# Varying a nanobody against a DUF1292 domain

A lone tryptophan, set in a helix beside a beta strand, marked the binding site on this target, a DUF1292 domain-containing protein from the Terrabacteria group. The binder was a nanobody. All structures and outcomes here were computed, with every effect on binding inferred from predicted complexes rather than measured.

Target sequence: MSRISIKNMDGTMEEVDLVNAFKINELNKRFVILSKGESAGEGMSKIYVSEFIENEPGVYSLVGIKDDQIWQRVKEAMKQIVES

Starting nanobody: QVQLVESGGGSVQAGGSLRLSCAASGYTSGIEYMAWFRQAPGKGDERVAVISRSDGSTNYADSVKGRFTISQDNAKNTVYLQMNSLKPEDTALYYCASVRFLSRGIFEFNWGQGTQVTVSS

In silico complex, binder last:
């Protein structure tokens, strides 16, 4: 599990765990799957997925998922991509 | 928030059958997928089966395809794993997981404590 830096919209930097990355070919878009190490209580974890821009090696900006059609495709991809 | 409780594990001879159950309780709205995973001693987790709550579609690991069937009873917030033609290689801790969509780009992954399945030759 790699740690990477996210540059937030307000200019602040945040270190997160890179869980995975994937591309949806029909959209020609790449996405990161992140974990922020948030306390989840017993048996829970929050996972963040976003389109991203690499500003420099190891430093990324998250674009988000702003289109409902893209979001539906991401949800379908999650069924097939989920790894423990 | 979401609690998952597995049951139905036990010991069985090769060729036998078991049926696992996973009951979800608590804040269950928004759960889109339920899945069974297994962890054999000294090995990583393997996703065994997944089912979509919305359309009932399923997916199986190649190692169990044709032998295991995932099903759901949405009225009871419960999923099942029917395991037939069991092999010693199926021996593992089986645990249930859920994927809940919180908002765009944010998922909640929950898992239970698991139920042991032991298949003797």

Numbering runs sequentially along each chain, without an antibody scheme. In the starting model, the nanobody's CDR3 and the framework residue after it formed backbone hydrogen bonds with the target from Gly43 to Val49. Other binder residues faced the target helix bearing Trp71, Lys75, Met78 and Lys79. Each variant was made from the best design so far, called the reference, and compared with it.

## 1. Isoleucine 106 to phenylalanine and glutamate 108 to histidine

Both CDR3 residues lay along the target's strand, Ile106 against Tyr48 and Glu108 against Met44. The doubly mutated binder was predicted to grip the target less tightly, and the reference stayed.

The model could not place this variant reliably, so there were no new contacts to interpret. Bulkier rings may have fitted poorly along the strand, but neither mutation could be blamed individually.

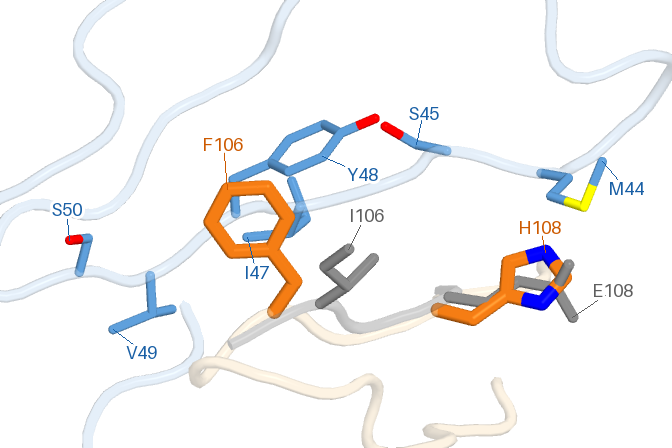
Isoleucine 106 to phenylalanine and glutamate 108 to histidine, overlaid on the earlier pose near target Met44 and Tyr48, with old side chains gray, new ones orange and target residues blue. Only one of the repeated predictions is pictured each time, with dashes for its possible hydrogen bonds; the text goes by what most predictions agree on, which may be fewer bonds.

## 2. Phenylalanine 107 to arginine

Phe107 in CDR3 made a backbone hydrogen bond with target Ile47, and its ring rested against Val49, Trp71 and Met78. All told, the arginine variant was expected to bind more weakly, and it was dropped.

No trustworthy binding geometry emerged. Those target residues form a hydrophobic patch, where burying a charge without a partner would probably be costly.

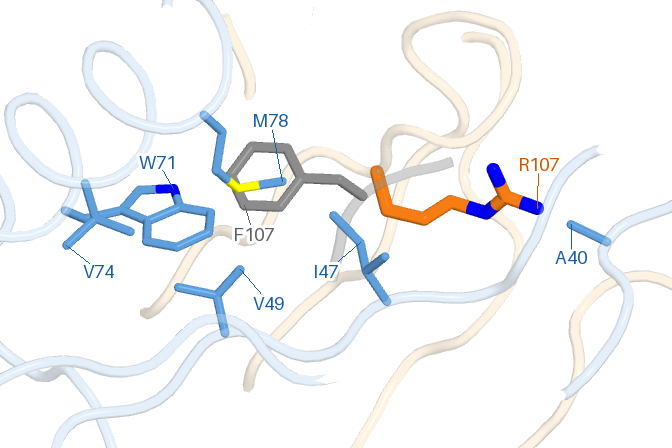
Phenylalanine 107 to arginine, with target Ile47, Val49, Trp71 and Met78.

## 3. Tyrosine 33 to phenylalanine

Tyr33 in CDR1 leaned on target Lys79 and hydrogen-bonded to the backbone of Lys75. Versus the reference, the phenylalanine variant was predicted to bind better, and it took over as the reference.

The ring kept its Lys79 contact while giving up the hydrogen bond. Meanwhile, binder Arg47 moved its hydrogen bonding from the backbone of target Lys79 to that of Val82 and Glu83. Removing the hydroxyl may have let the nanobody settle differently against the end of the helix.

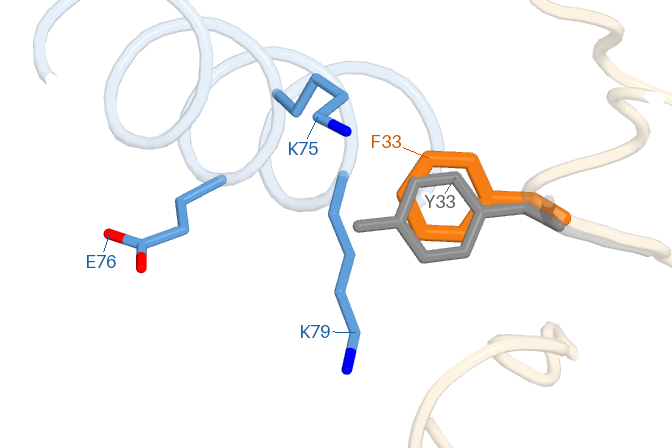
Tyrosine 33 to phenylalanine, with target Lys75, Glu76 and Lys79.

## 4. Leucine 102 to arginine

Leu102 in CDR3 lay against target Lys46. The arginine variant was modelled as binding about as well, so leucine stayed.

The mutation put two positive charges close together. Elsewhere, binder Phe33 and Ser57 gained contacts with target Glu83, while binder Phe101 lost touch with target Trp71. The gains and losses may simply have cancelled.

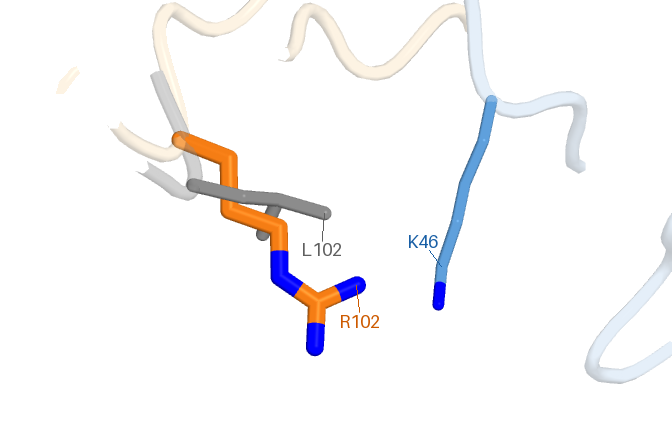
Leucine 102 to arginine, beside target Lys46.

## 5. Glutamate 32 to aspartate

Glu32 in CDR1 had no consistent contact with the target at this stage. The aspartate variant was a weaker predicted binder than the reference and was set aside.

Its position on the target was uncertain, and the contacts did not explain why removing one methylene mattered.

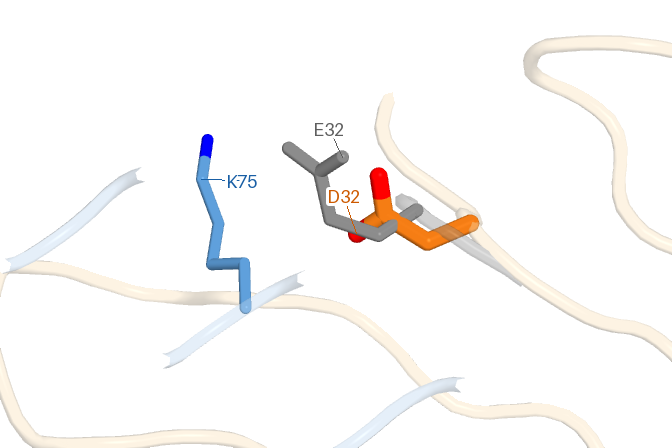
Glutamate 32 to aspartate, near target Lys75.

## 6. Glycine 105 to asparagine

Gly105 in CDR3 formed a backbone-to-backbone hydrogen bond with target Val49. The prediction for asparagine was a far worse binder, and glycine was kept.

The complex had no dependable arrangement. Glycine fits tight spaces and adopts backbone angles that most residues resist, and either property could have been needed where the loop met the strand.

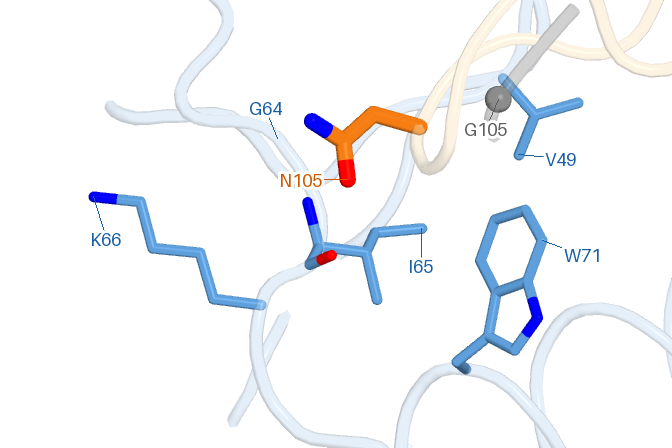
Glycine 105 to asparagine, with target Val49, Ile65, Lys66 and Trp71.

## 7. Phenylalanine 33 to tyrosine and glycine 105 to asparagine

Binder Phe33 contacted target Lys79, while binder Gly105 paired with the backbone of target Val49. This form was predicted to grip the target far less tightly, leaving the reference unchanged.

Again, the model could not settle on a placement. Asparagine had produced a similarly large loss alone, so it was probably the main cause, and restoring tyrosine did not rescue it.

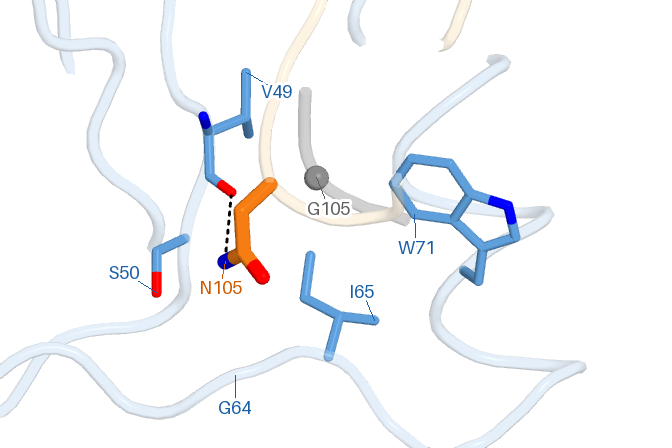
Glycine 105 to asparagine, with target Val49, Ser50, Ile65 and Trp71.

## 8. Isoleucine 106 to valine

Binder Ile106 rested against target Tyr48. All told, the valine variant bound no differently in the prediction, and isoleucine was retained.

Valine preserved the Tyr48 contact. Both side chains are beta-branched and suit a strand, and isoleucine's extra carbon apparently added little.

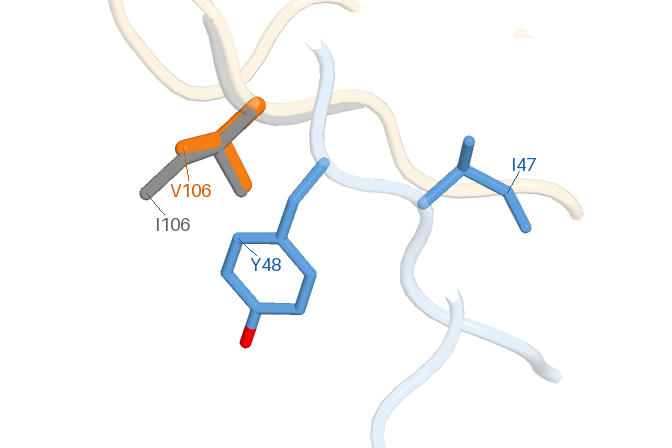
Isoleucine 106 to valine, with target Ile47 and Tyr48.

## 9. Phenylalanine 107 to leucine

Binder Phe107 occupied the target patch of Val49, Trp71 and Met78 and paired with the Ile47 backbone. Versus the reference, the leucine variant was computed to bind better, and it was carried forward.

Leucine kept the backbone bond and the Met78 contact but no longer reached Val49 or Trp71. Binder Glu32 gained a salt bridge with target Lys79, and binder Phe33 picked up target Glu83. A smaller side chain may have seated the helix better while remaining hydrophobic, which arginine had not.

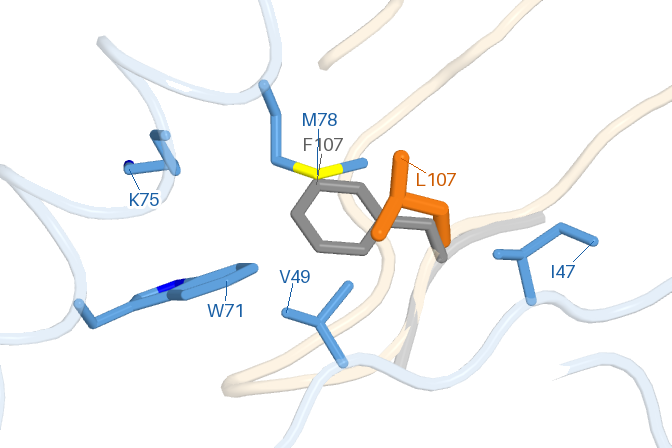
Phenylalanine 107 to leucine, with target Ile47, Val49, Trp71 and Met78.

## 10. Leucine 102 to arginine

In the reference containing Leu107, binder Leu102 only grazed target Lys46. The arginine variant was predicted to bind the target better and became the reference.

Arginine lay against Lys46 despite their shared charge, and an unfavorable approach between binder Asp55 and target Glu83 disappeared. The contacts offered no firm explanation. Since the same mutation had been neutral in variant 4, its value seemed to depend on the surrounding interface.

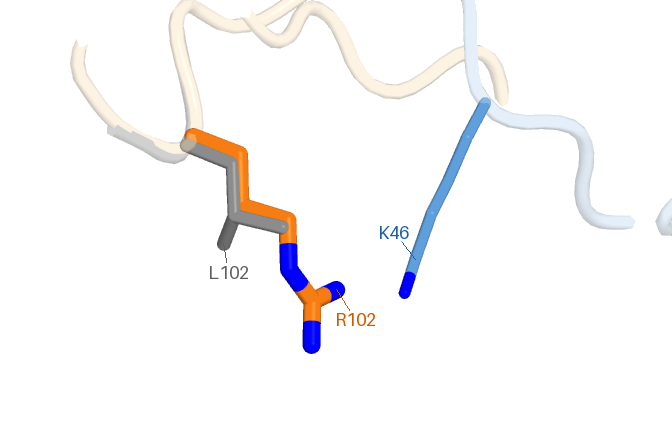
Leucine 102 to arginine, next to target Lys46.

## 11. Glutamate 32 to aspartate

By now, binder Glu32 lay alongside target Lys79 and formed a salt bridge with it. The aspartate variant was expected to be a weaker binder than the reference, so glutamate stayed.

Aspartate only brushed Lys79, and the salt bridge was gone. Shorter reach was a plausible cause, though not the whole story, because aspartate had also fared worse in variant 5, before that bridge existed.

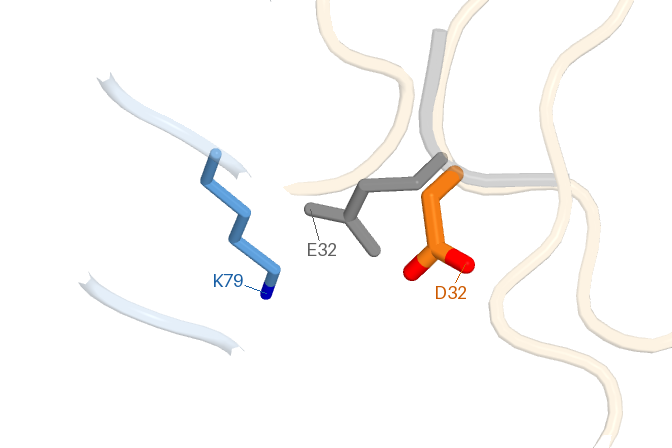
Glutamate 32 to aspartate, beside target Lys79.

## 12. Serine 52 to asparagine and phenylalanine 109 to isoleucine

Ser52 in CDR2 had no lasting target contact, and Phe109 in CDR3 made a backbone hydrogen bond with target Ser45. Together, the mutations gave a better predicted binder, and both were kept.

Ile109 retained the backbone bond and added a side-chain contact with target Ile47, which binder Leu107 now also touched. Binder Trp111 gained a hydrogen bond to target Ser45, whereas Asn52 made only a glancing contact with target Glu83. Closer packing along the strand may have helped, but neither mutation was tested alone.

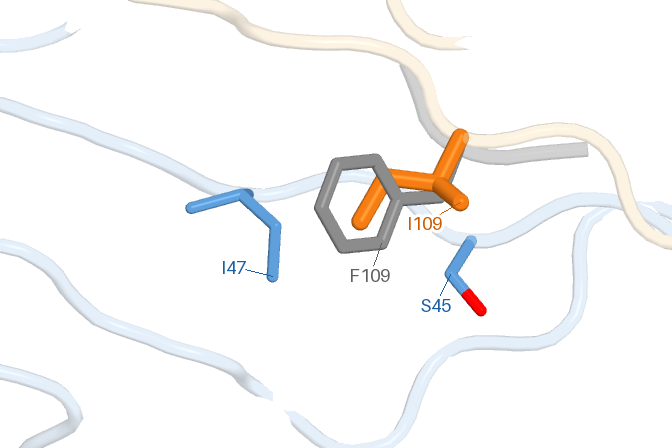
Phenylalanine 109 to isoleucine, with target Ser45 and Ile47.

## 13. Glutamate 32 to tryptophan and phenylalanine 101 to glutamine

Binder Glu32 held the salt bridge to target Lys79. Phe101 in CDR3 spanned target Trp71, Lys75, Met78 and Lys79. This form was modelled as gripping far less tightly and was discarded.

Trp32 spread over target Lys75, Met78 and Lys79, while Gln101 touched Trp71 and hydrogen-bonded to it and Lys75. These contacts apparently could not replace the salt bridge and the phenyl ring, although the two losses could not be separated.

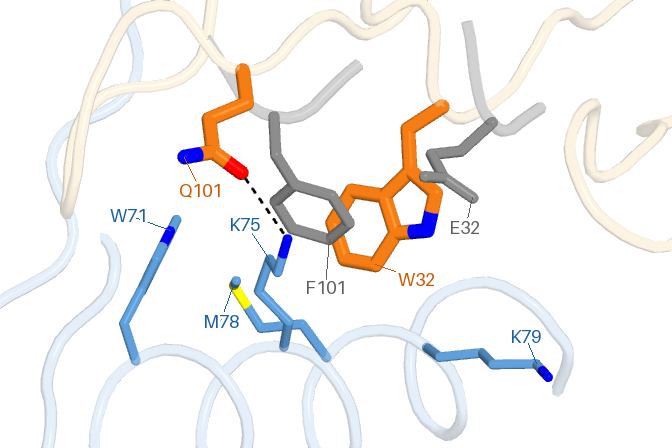
Glutamate 32 to tryptophan and phenylalanine 101 to glutamine, with target Trp71, Lys75, Met78 and Lys79.

## 14. Phenylalanine 101 to alanine

Binder Phe101 covered the target helix from Trp71 to Lys79. All told, the alanine variant was predicted to bind far more weakly, and the reference held.

Alanine scarcely reached Trp71. Binder Glu32 switched its salt bridge from target Lys79 to Lys75, and binder Phe33 lost target Val82 and Glu83. The ring had probably both buried hydrophobic surface and positioned its neighbors.

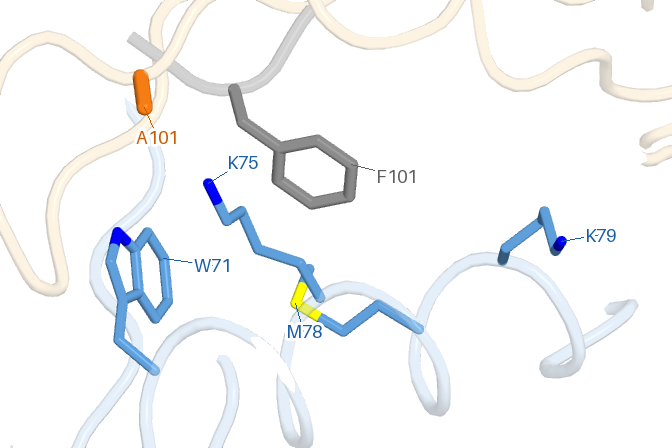
Phenylalanine 101 to alanine, with target Trp71, Lys75, Met78 and Lys79.

## 15. Phenylalanine 101 to tyrosine

This mutation added a hydroxyl to the binder ring that contacted target Trp71, Lys75, Met78 and Lys79. Versus the reference, tyrosine was computed to bind worse, and phenylalanine remained.

Tyr101 kept Trp71 and Lys75 but lost Met78 and Lys79, and the salt bridge from binder Glu32 broke. The hydroxyl may have displaced the ring from a snug, nonpolar seat. Its partial coverage was consistent with a smaller penalty than alanine's.

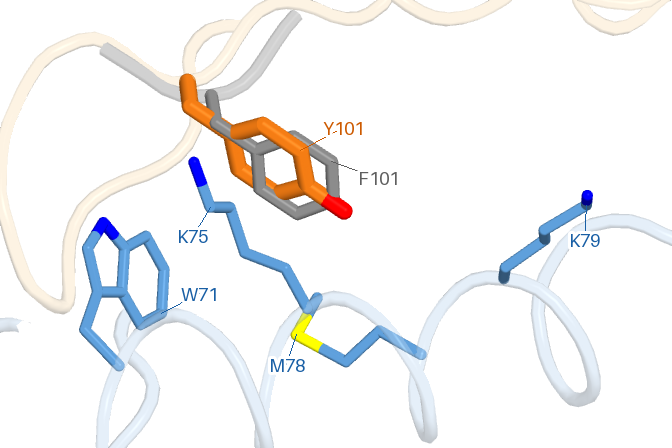
Phenylalanine 101 to tyrosine, with target Trp71, Lys75, Met78 and Lys79.

## 16. Asparagine 52 to glutamate

Binder Asn52 made only marginal contact with target Glu83. The glutamate variant was predicted to bind the target far worse and was not kept.

Glu52 formed a salt bridge with target Lys79, but binder Glu32 lost its own. Binder Phe33 and Arg47 also lost contacts with target Glu83 and Val82, respectively. The new acid seemed to compete for an occupied lysine, and it may also have been repelled by Glu83.

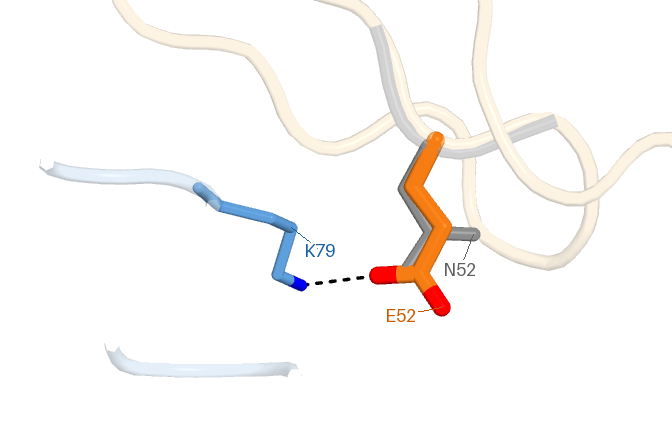
Asparagine 52 to glutamate, with the old binder overlaid on the new pose near target Lys79.

## The final design

Variant 12 was the best overall, with a confidently modelled interface and far better predicted binding than the start. It carried tyrosine 33 to phenylalanine, serine 52 to asparagine, leucine 102 to arginine, phenylalanine 107 to leucine and phenylalanine 109 to isoleucine.

Final nanobody: QVQLVESGGGSVQAGGSLRLSCAASGYTSGIEFMAWFRQAPGKGDERVAVINRSDGSTNYADSVKGRFTISQDNAKNTVYLQMNSLKPEDTALYYCASVRFRSRGILEINWGQGTQVTVSS

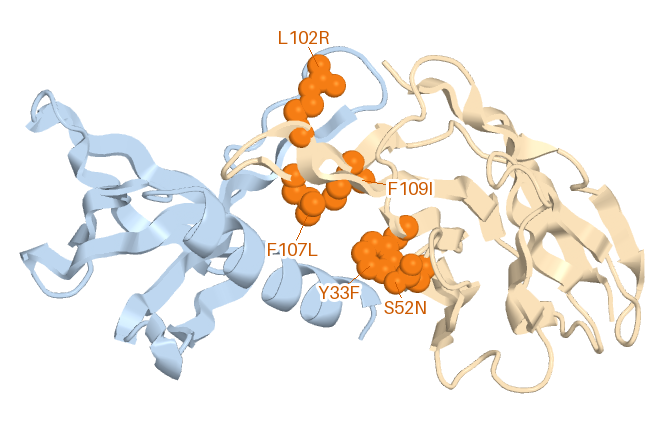
The final complex, with the target pale blue, the binder pale orange and side chains that differ from the start as orange spheres.

## What this target wants from a binder

Along the target's strand, the predictions favored backbone pairing from binder positions 105, 107, 109 and 111 to Val49, Ile47, Ser45 and Gly43. The preferred binder residues were glycine at 105, isoleucine or valine at 106, and leucine at 107. Ile109 also contacted target Ile47, though it arrived together with Asn52.

Against the helix, the models favored binder Phe101 across target Trp71, Lys75, Met78 and Lys79, with binder Phe33 near the helix end and Glu32 paired with Lys79. Binder Arg104 bridged to target Asp68, and binder Arg47 held the target's C-terminal backbone, but neither was varied. Arginine at binder position 102 helped in only one background.

The predictions argued against asparagine at binder position 105, a positive charge at 107, a shorter acid at 32 and a competing acid at 52. They also disfavored shrinking Phe101 or adding a hydroxyl to either Phe33 or Phe101.